# Minibinder mutations against a bacterial cupin type-1 domain-containing protein

Target sequence: MKKYVCSRCIALLVAFSALAATQSPKGATYITEEQVKAINASPGVDRQIVSVDIGKLNEAVGIIHRGPTGAPAAAAAGRGAAAAPAAAAQPCGEQATTPPAGGTPGGISHDHQTETYVIISGGGTLVTGGHIVNGRKSAPDSDVTKVLNGPSCSGIIAGNDVVKRMVKAGDIVIIPATVPHGWTDITDHVDYLSVRPDPDRVLPAGYVNPIIKK

Starting binder: DDDFDDDDDDDDGDDEGSRDFKREFRIFRANVAVSKASGPFDAIMLSVLQSDAALLKLMYKAAKKAGKPVGYRERALAFALRVLARYEEAFRR

Predicted complex (target, then binder):
């Protein structure tokens, strides 16, 4: 056991670096756990892995890492910190001049894209449903719009029909387009895949994350 | 998170621009209140607050360029920018 660990760790790291996402002719696309881990080690919060043309739409798969809620996102802040917009983003959702009771900050909804979350590590409380209050549309030139999810609305999640559920590794959540979602109570981290049926083809078919590309 | 004195909200008169600014400023403050204004928060909500402040700044500049009284708008914008800067600094830590 101990001898193979040293040699196999080196070989696994080399194989992991050398392997690209494989795509059978007109068939399946494979993403290995090692490829997911390599991308998840990179800076940022939401990183796309692949986008595949599956006929009427693209299917994109991303890997997301979030640290504790309310803590600085030091790794994401290095490159992923929001810059002040050059112009005010357009409003979306309900507008309210008083704080909505029990509102969850940092919610988002995607106009056209469903996301299926597959939790692979850690956990937290996923907040879903309700409606967005005091929202701002994602800027046309933002990564959310151009690379990840397409047109989106970010703001406060509120309403009597909001669902808050603790999720953990192994859990799956299907979040239809237009449904607000956000996180609370991440005590350490959460890692999850997002499988994104992409009717707008936001991420072009054939995309492969550079970290796993050759 | 500092006190803001709303008692002078009629300094800029009662035109549509002044009313619109006050409404957007109240929206900014509501968003801060929900965001638990004393600590860092995720990049999504920070981006919303940054957009709110950018709108207030545009409205202030438009009113000033039009020669309208902007005393309230100037103080409210300064307050919003101070609050936002505190959150931006906390987020970068």
């Amino acid at each position: 056991m101990k001898k193979y660990v040293c040699s196999r760790c080196i070989a696994l790291l080399v194989a992991f670096s050398a392997l690209a996402a494989t795509q059978s002719p007109k068939g399946a696309t494979y993403i290995t756990e090692e490829q997911v881990k390599a991308i998840n080690a990179s800076p940022g919060v939401d990183r796309q892995i692949v986008s595949v043309d599956i006929g009427k739409l693209n299917e994109a798969v991303g890997i997301i890492h979030r640290g504790p809620t309310g803590a600085p996102a030091a790794a994401a802040a290095g490159r992923g910190a929001a810059a002040a917009p050059a112009a005010a983003a357009q409003p979306c959702g309900e507008q309210a001049t008083t704080p909505p009771a029990g509102g969850t900050p940092g919610g988002i909804s995607h106009d056209h894209q469903t996301e299926t979350y597959v939790i692979i590590s850690g956990g937290g409380t996923l907040v879903t449903g309700g409606h967005i209050v005091n929202g701002r549309k994602s800027a046309p030139d933002s990564d959310v719009t151009k690379v990840l999810n397409g047109p989106s609305c970010s703001g406060i999640i509120a309403g009597n029909d909001v669902v808050k559920r603790m999720v953990k590794a192994g859990d799956i959540v299907i979040i239809p387009a237009t449904v607000p979602h956000g996180w609370t109570d991440i005590t350490d981290h959460v890692d999850y895949l997002s499988v994104r049926p992409d009717p707008d083809r936001v991420l072009p078919a054939g995309y492969v994350n550079p970290i796993i590309k050759k | 998170d500092d006190d803001f004195d709303d008692d002078d909200d009629d300094d800029d008169g009662d035109d549509e621009g002044s009313r619109d600014f006050k409404r957007e400023f109240r929206i900014f403050r509501a968003n801060v209140a929900v965001s638990k204004a004393s600590g860092p928060f995720d990049a999504i909500m920070l981006s919303v607050l940054q957009s709110d402040a950018a709108l207030l700044k545009l409205m202030y500049k438009a009113a000033k360029k039009a020669g309208k009284p902007v005393g309230y708008r100037e103080r409210a914008l300064a307050f919003a920018l101070r609050v936002l800067a505190r959150y931006e600094e906390a987020f970068r830590r």

All structures and outcomes described here are model predictions, not experimental results.

## 1. D42N+V48A+Q50Y

This mutant is predicted to impair binding severely. In binder helix 2, A48 loses the contact V48 makes with target S154, while Y50 rests against target R79 and A82 without the hydrogen bond from Q50 to the A82 backbone. Loop residue 42 stays peripheral. Both losses may contribute, despite a new hydrogen bond from binder S38 to the target G103 backbone. The starting design remains the parent sequence.

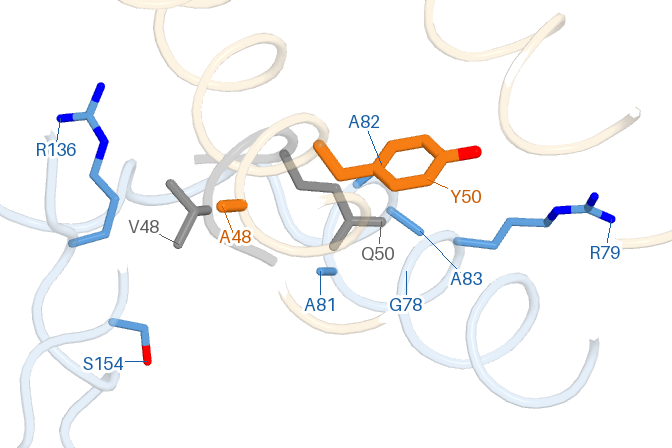
Q50Y and V48A near target R79, A82 and S154, with old side chains gray, new ones orange and target residues blue. Only one of the repeated predictions is pictured each time, with dashes for its possible hydrogen bonds; a bond that most other predictions lack is treated as absent in the text.

## 2. I27L+P40Y+S51M

The calculation strongly disfavors this mutant and finds no reliable binding mode. In the parent sequence, I27 in helix 1 meets target T97 and N134, loop residue P40 meets target G70, and S51 in helix 2 hydrogen-bonds to the target A89 backbone. Altered branching, lost proline rigidity or the missing hydroxyl could each be responsible.

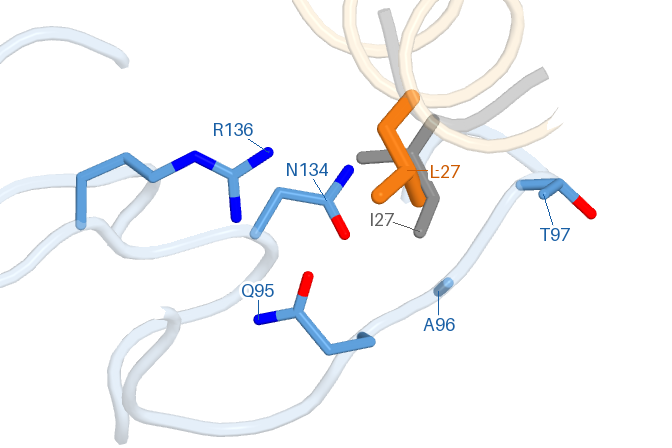
I27L beside target T97 and N134.

## 3. I27M+A30F+D52K

The predicted effect is strongly negative, and the binder's placement becomes uncertain. Binder A30 lies against target T98 and P99, where phenylalanine may not fit. D52K replaces a salt-bridge partner of target R136 with a like charge, and I27M alters the neighbor of target T97 and N134.

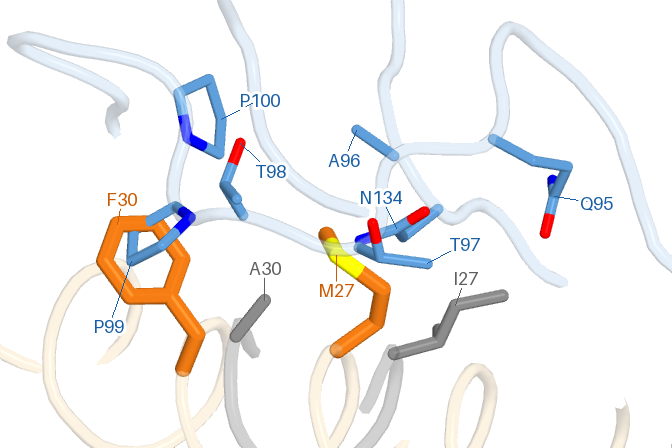
A30F and I27M, overlaid on the earlier pose, near target T97, T98, P99 and N134.

## 4. R26Q+F41I+G71R

The modelled interaction gets stronger. In helix 1, Q26 keeps the contact that R26 makes with target T97. Loop residue I41 grazes target G70, whereas F41 has no consistent partner, and position 71 in helix 3 has none before or after. These small differences do not explain the gain. The mutant becomes the parent sequence.

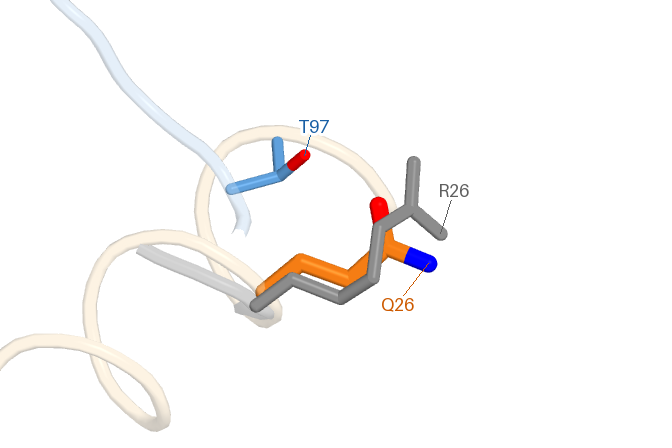
R26Q beside target T97.

## 5. S51K+L55A+R93G

These mutations are predicted to improve binding, and all are carried forward. Binder K51 gives up the serine's hydrogen bond to target A89, but lies along target A89 and R136 and bonds to the K137 backbone. Lysine's long chain and terminal amine plausibly suit that reach. Nearby, L55A trades contact with target A88 for a glancing approach to R136, while the binder's last residue still only brushes target P72.

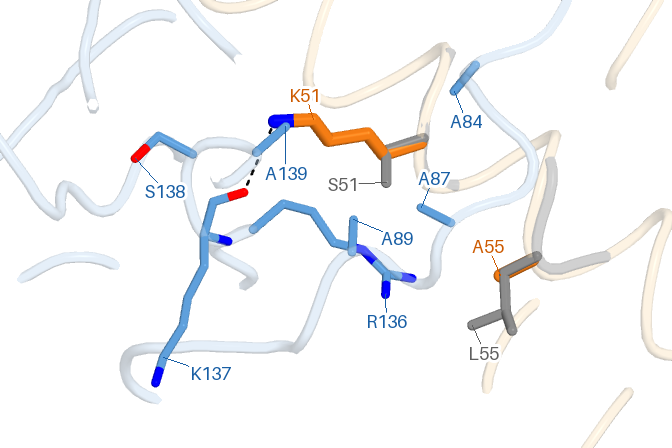
S51K and L55A near target A89, R136 and K137.

## 6. A30I+A33K+S35K

This combination is predicted to be highly damaging, leaving no well-defined complex. In binder helix 1, A30 sits against target T98 and P99, A33 against P99, and S35 at the edge of P105. Larger side chains may prevent the helix from approaching this proline-rich stretch.

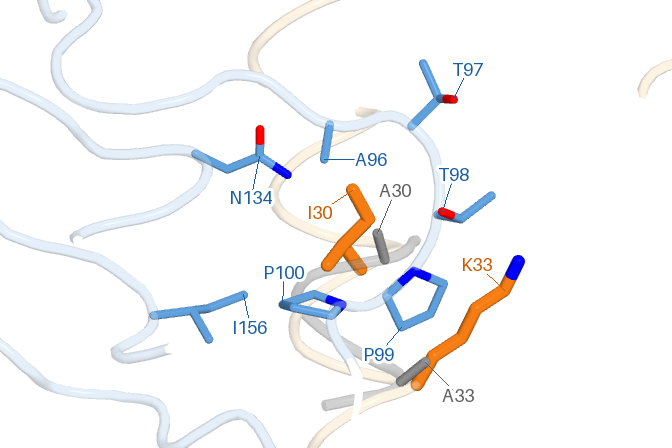
A30I and A33K near target T98, P99 and P100.

## 7. V34M+I44S+K51V

The modelled interaction gets much weaker, with no dependable pose. Binder V34 nestles among target P99, P100, G103, P105 and I156, a site that may require its compact, nonpolar shape. I44S also removes hydrophobic bulk beside target G106, and valine at binder position 51 lacks the amine for the bond to target K137.

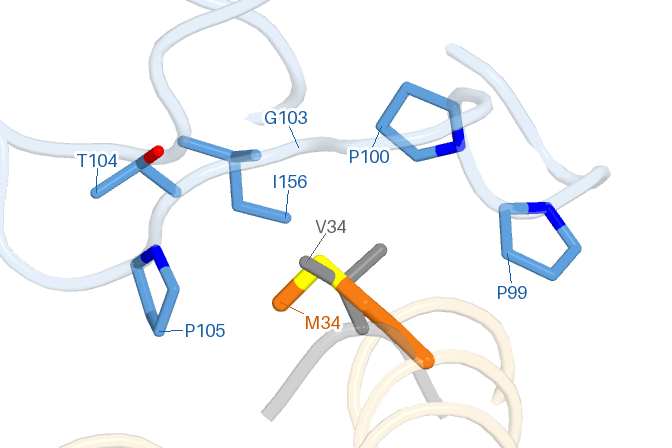
V34M among target P99, P100, P105 and I156.

## 8. I27T+M45L+R92S

The mutant is strongly disfavored by the calculation, which cannot settle on a bound arrangement. Threonine puts a smaller, polar group where binder I27 meets target N134. Leucine may follow the surface of target P105 and G106 less well than the flexible M45 of helix 2. Binder R92 has no stable target contact to lose.

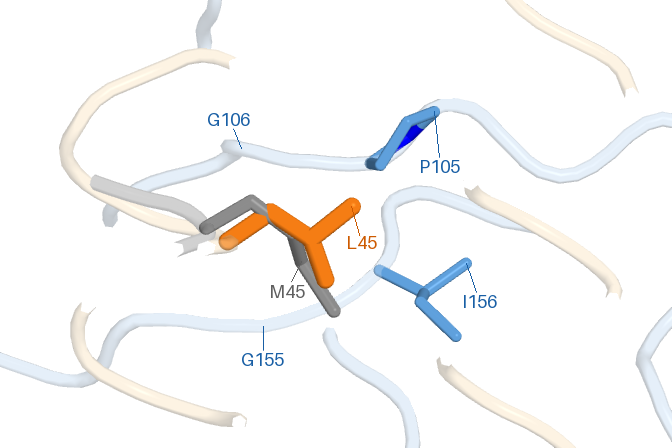
M45L, overlaid on the earlier pose, beside target P105 and G106.

## 9. V34N+P40K+Q50E

A large negative effect is predicted, and the docking is unresolved. Binder N34 would bring an amide into the largely nonpolar site around target P99, P105 and I156. P40K loosens the binder loop beside target G70, and Q50E adds a charge where the parent sequence touches target A84.

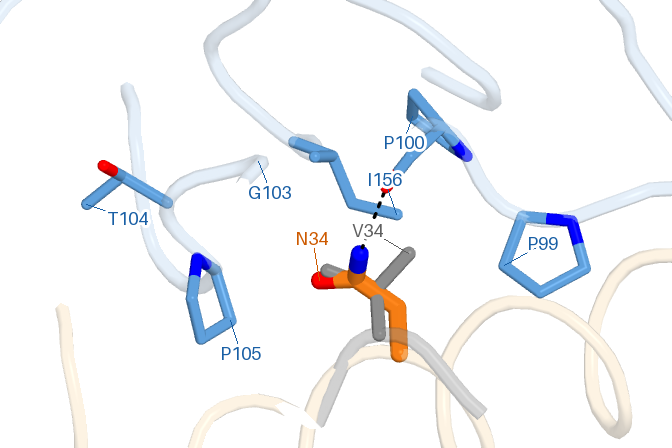
V34N among target P99, P100, P105 and I156.

## 10. N31S+Q50G+L58M

Predicted binding is greatly impaired, and no trustworthy complex emerges. N31 in binder helix 1 hydrogen-bonds to target N134 and also contacts I156, and serine may be too short to do both. Glycine at 50 removes the side chain facing target A84 and could destabilize helix 2. Binder L58 only skims target A86.

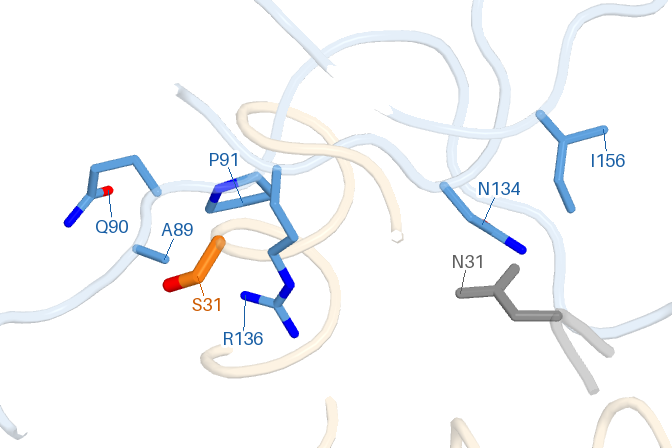
N31S, overlaid on the earlier pose, near target N134 and I156.

## 11. I27M+N31H+Q50I

The calculation heavily disfavors these mutations and leaves the binder's position in doubt. Binder I27 and N31 both meet target N134, so this mutant reshapes that patch from both sides. Histidine can hydrogen-bond, but its ring may not reproduce the asparagine's geometry. Q50I adds a branched side chain facing target A84.

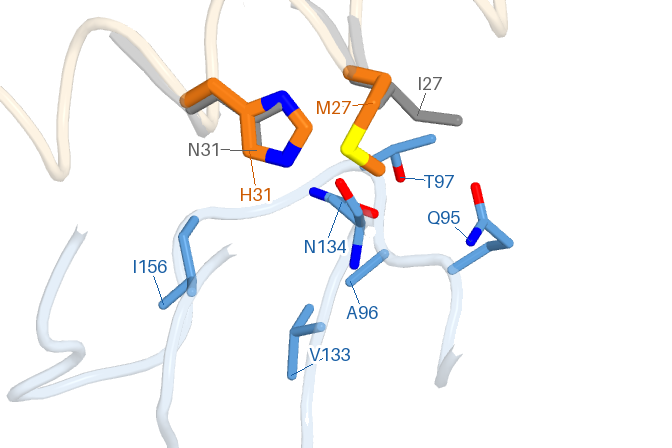
N31H and I27M, overlaid on the earlier pose, near target T97, N134 and I156.

## 12. R23K+A90K+F91H

This mutant is predicted to be tolerated, with essentially no change. Binder positions 23 and 90 remain marginal to target T97 and P72, respectively. In helix 3, H91 contacts target A73 where F91 contacts A77, and binder I27 picks up target Q95. This rim appears permissive, but the parent sequence is kept.

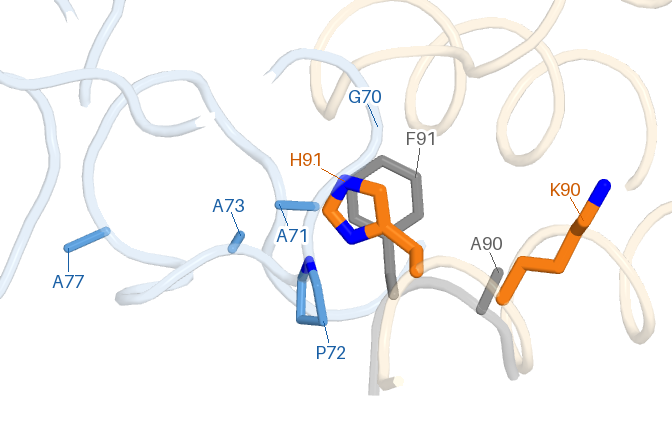
F91H and A90K near target P72, A73 and A77.

## 13. E24M+D42R+Q50H

The predicted effect is severely negative, with no credible pose. Methionine cannot form the salt bridge that E24 in binder helix 1 makes with target R136, one likely cost. D42R reverses a charge at the fringe of target G106, and Q50H places a ring where glutamine meets target A84.

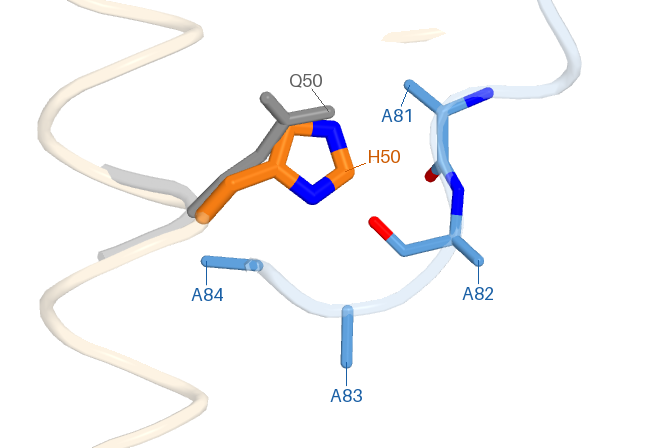
Q50H, overlaid on the earlier pose, near target A82 and A84.

## 14. Q50M+A54V+A90P

The modelled interaction weakens sharply. Binder M50 still touches target A84, and V54 in helix 2 gains contact with target P85 and A87, but binder K51 loses its hydrogen bond to target K137. The added bulk may shift the target's alanine-rich loop. P90 stays at the margin of target P72, though proline could distort helix 3.

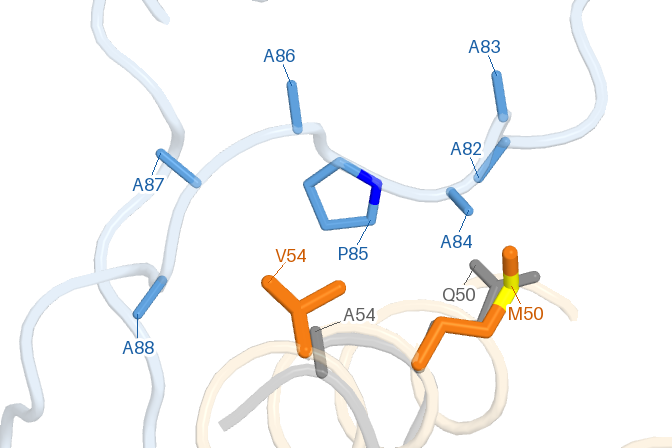
Q50M and A54V near target A84, P85 and A87.

## 15. Q26R+S38N+K51V

This mutant is predicted to impair binding. Binder R26 still meets target T97, and N38 adds a hydrogen bond to the target G103 backbone while keeping contact with P105. Binder V51 touches target P85, A89 and R136 but makes no bond to K137. That loss, or the return to arginine at 26, may outweigh the new bond. The pose survives, suggesting that K51V alone does not account for its loss in mutant 7.

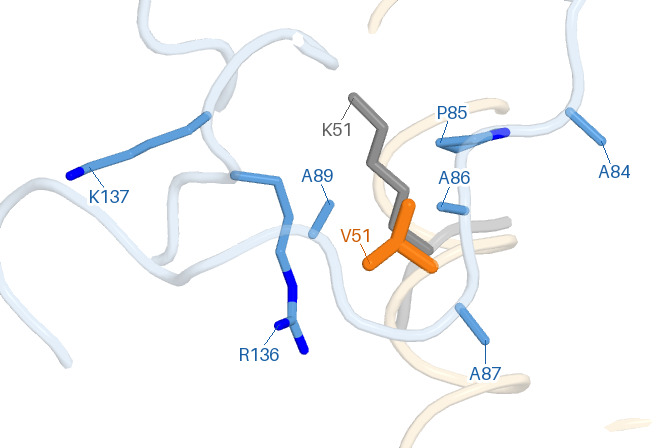
K51V near target P85, A89, R136 and K137.

## Final design and target preferences

The best design is mutant 5, carrying R26Q+F41I+G71R+S51K+L55A+R93G. The calculation favors it strongly over the start and places its interface with confidence.

Final binder: DDDFDDDDDDDDGDDEGSRDFKREFQIFRANVAVSKASGPIDAIMLSVLQKDAAALKLMYKAAKKAGKPVRYRERALAFALRVLARYEEAFRG

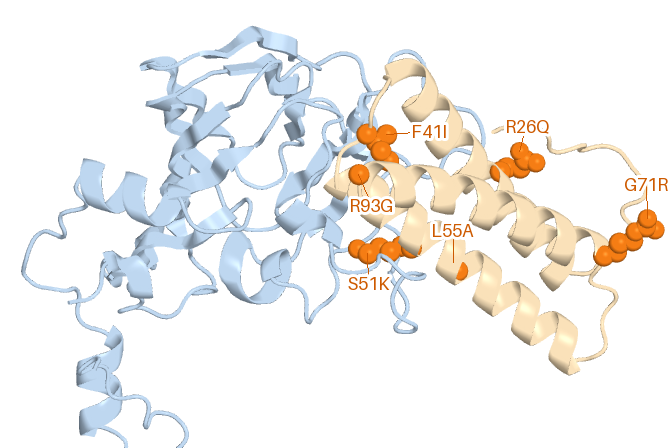
The final complex, with the target pale blue, the binder pale orange and side chains that differ from the start as orange spheres.

Because mutations come in groups, preferences at single positions are inferences. In binder helix 1, the predictions favor small A30 and A33 against target P99, compact nonpolar V34 among the target's prolines and I156, and branched I27 with the amide of N31 at target N134. Acidic E24 and D52 pair with target R136.

In binder helix 2, the predictions favor nonpolar I44, M45 and V48 against target P105, G106 and S154, with K51 reaching the target K137 backbone. Binder P40 and Q50 are best retained, as every mutant replacing either is strongly disfavored. Binder positions 23, 90 and 91 accept some variation.

The calculations argue against enlarging binder residues 30 and 33, changing the shape or polarity of V34, or removing the acids beside target R136. Extra contacts do not by themselves ensure stronger predicted binding.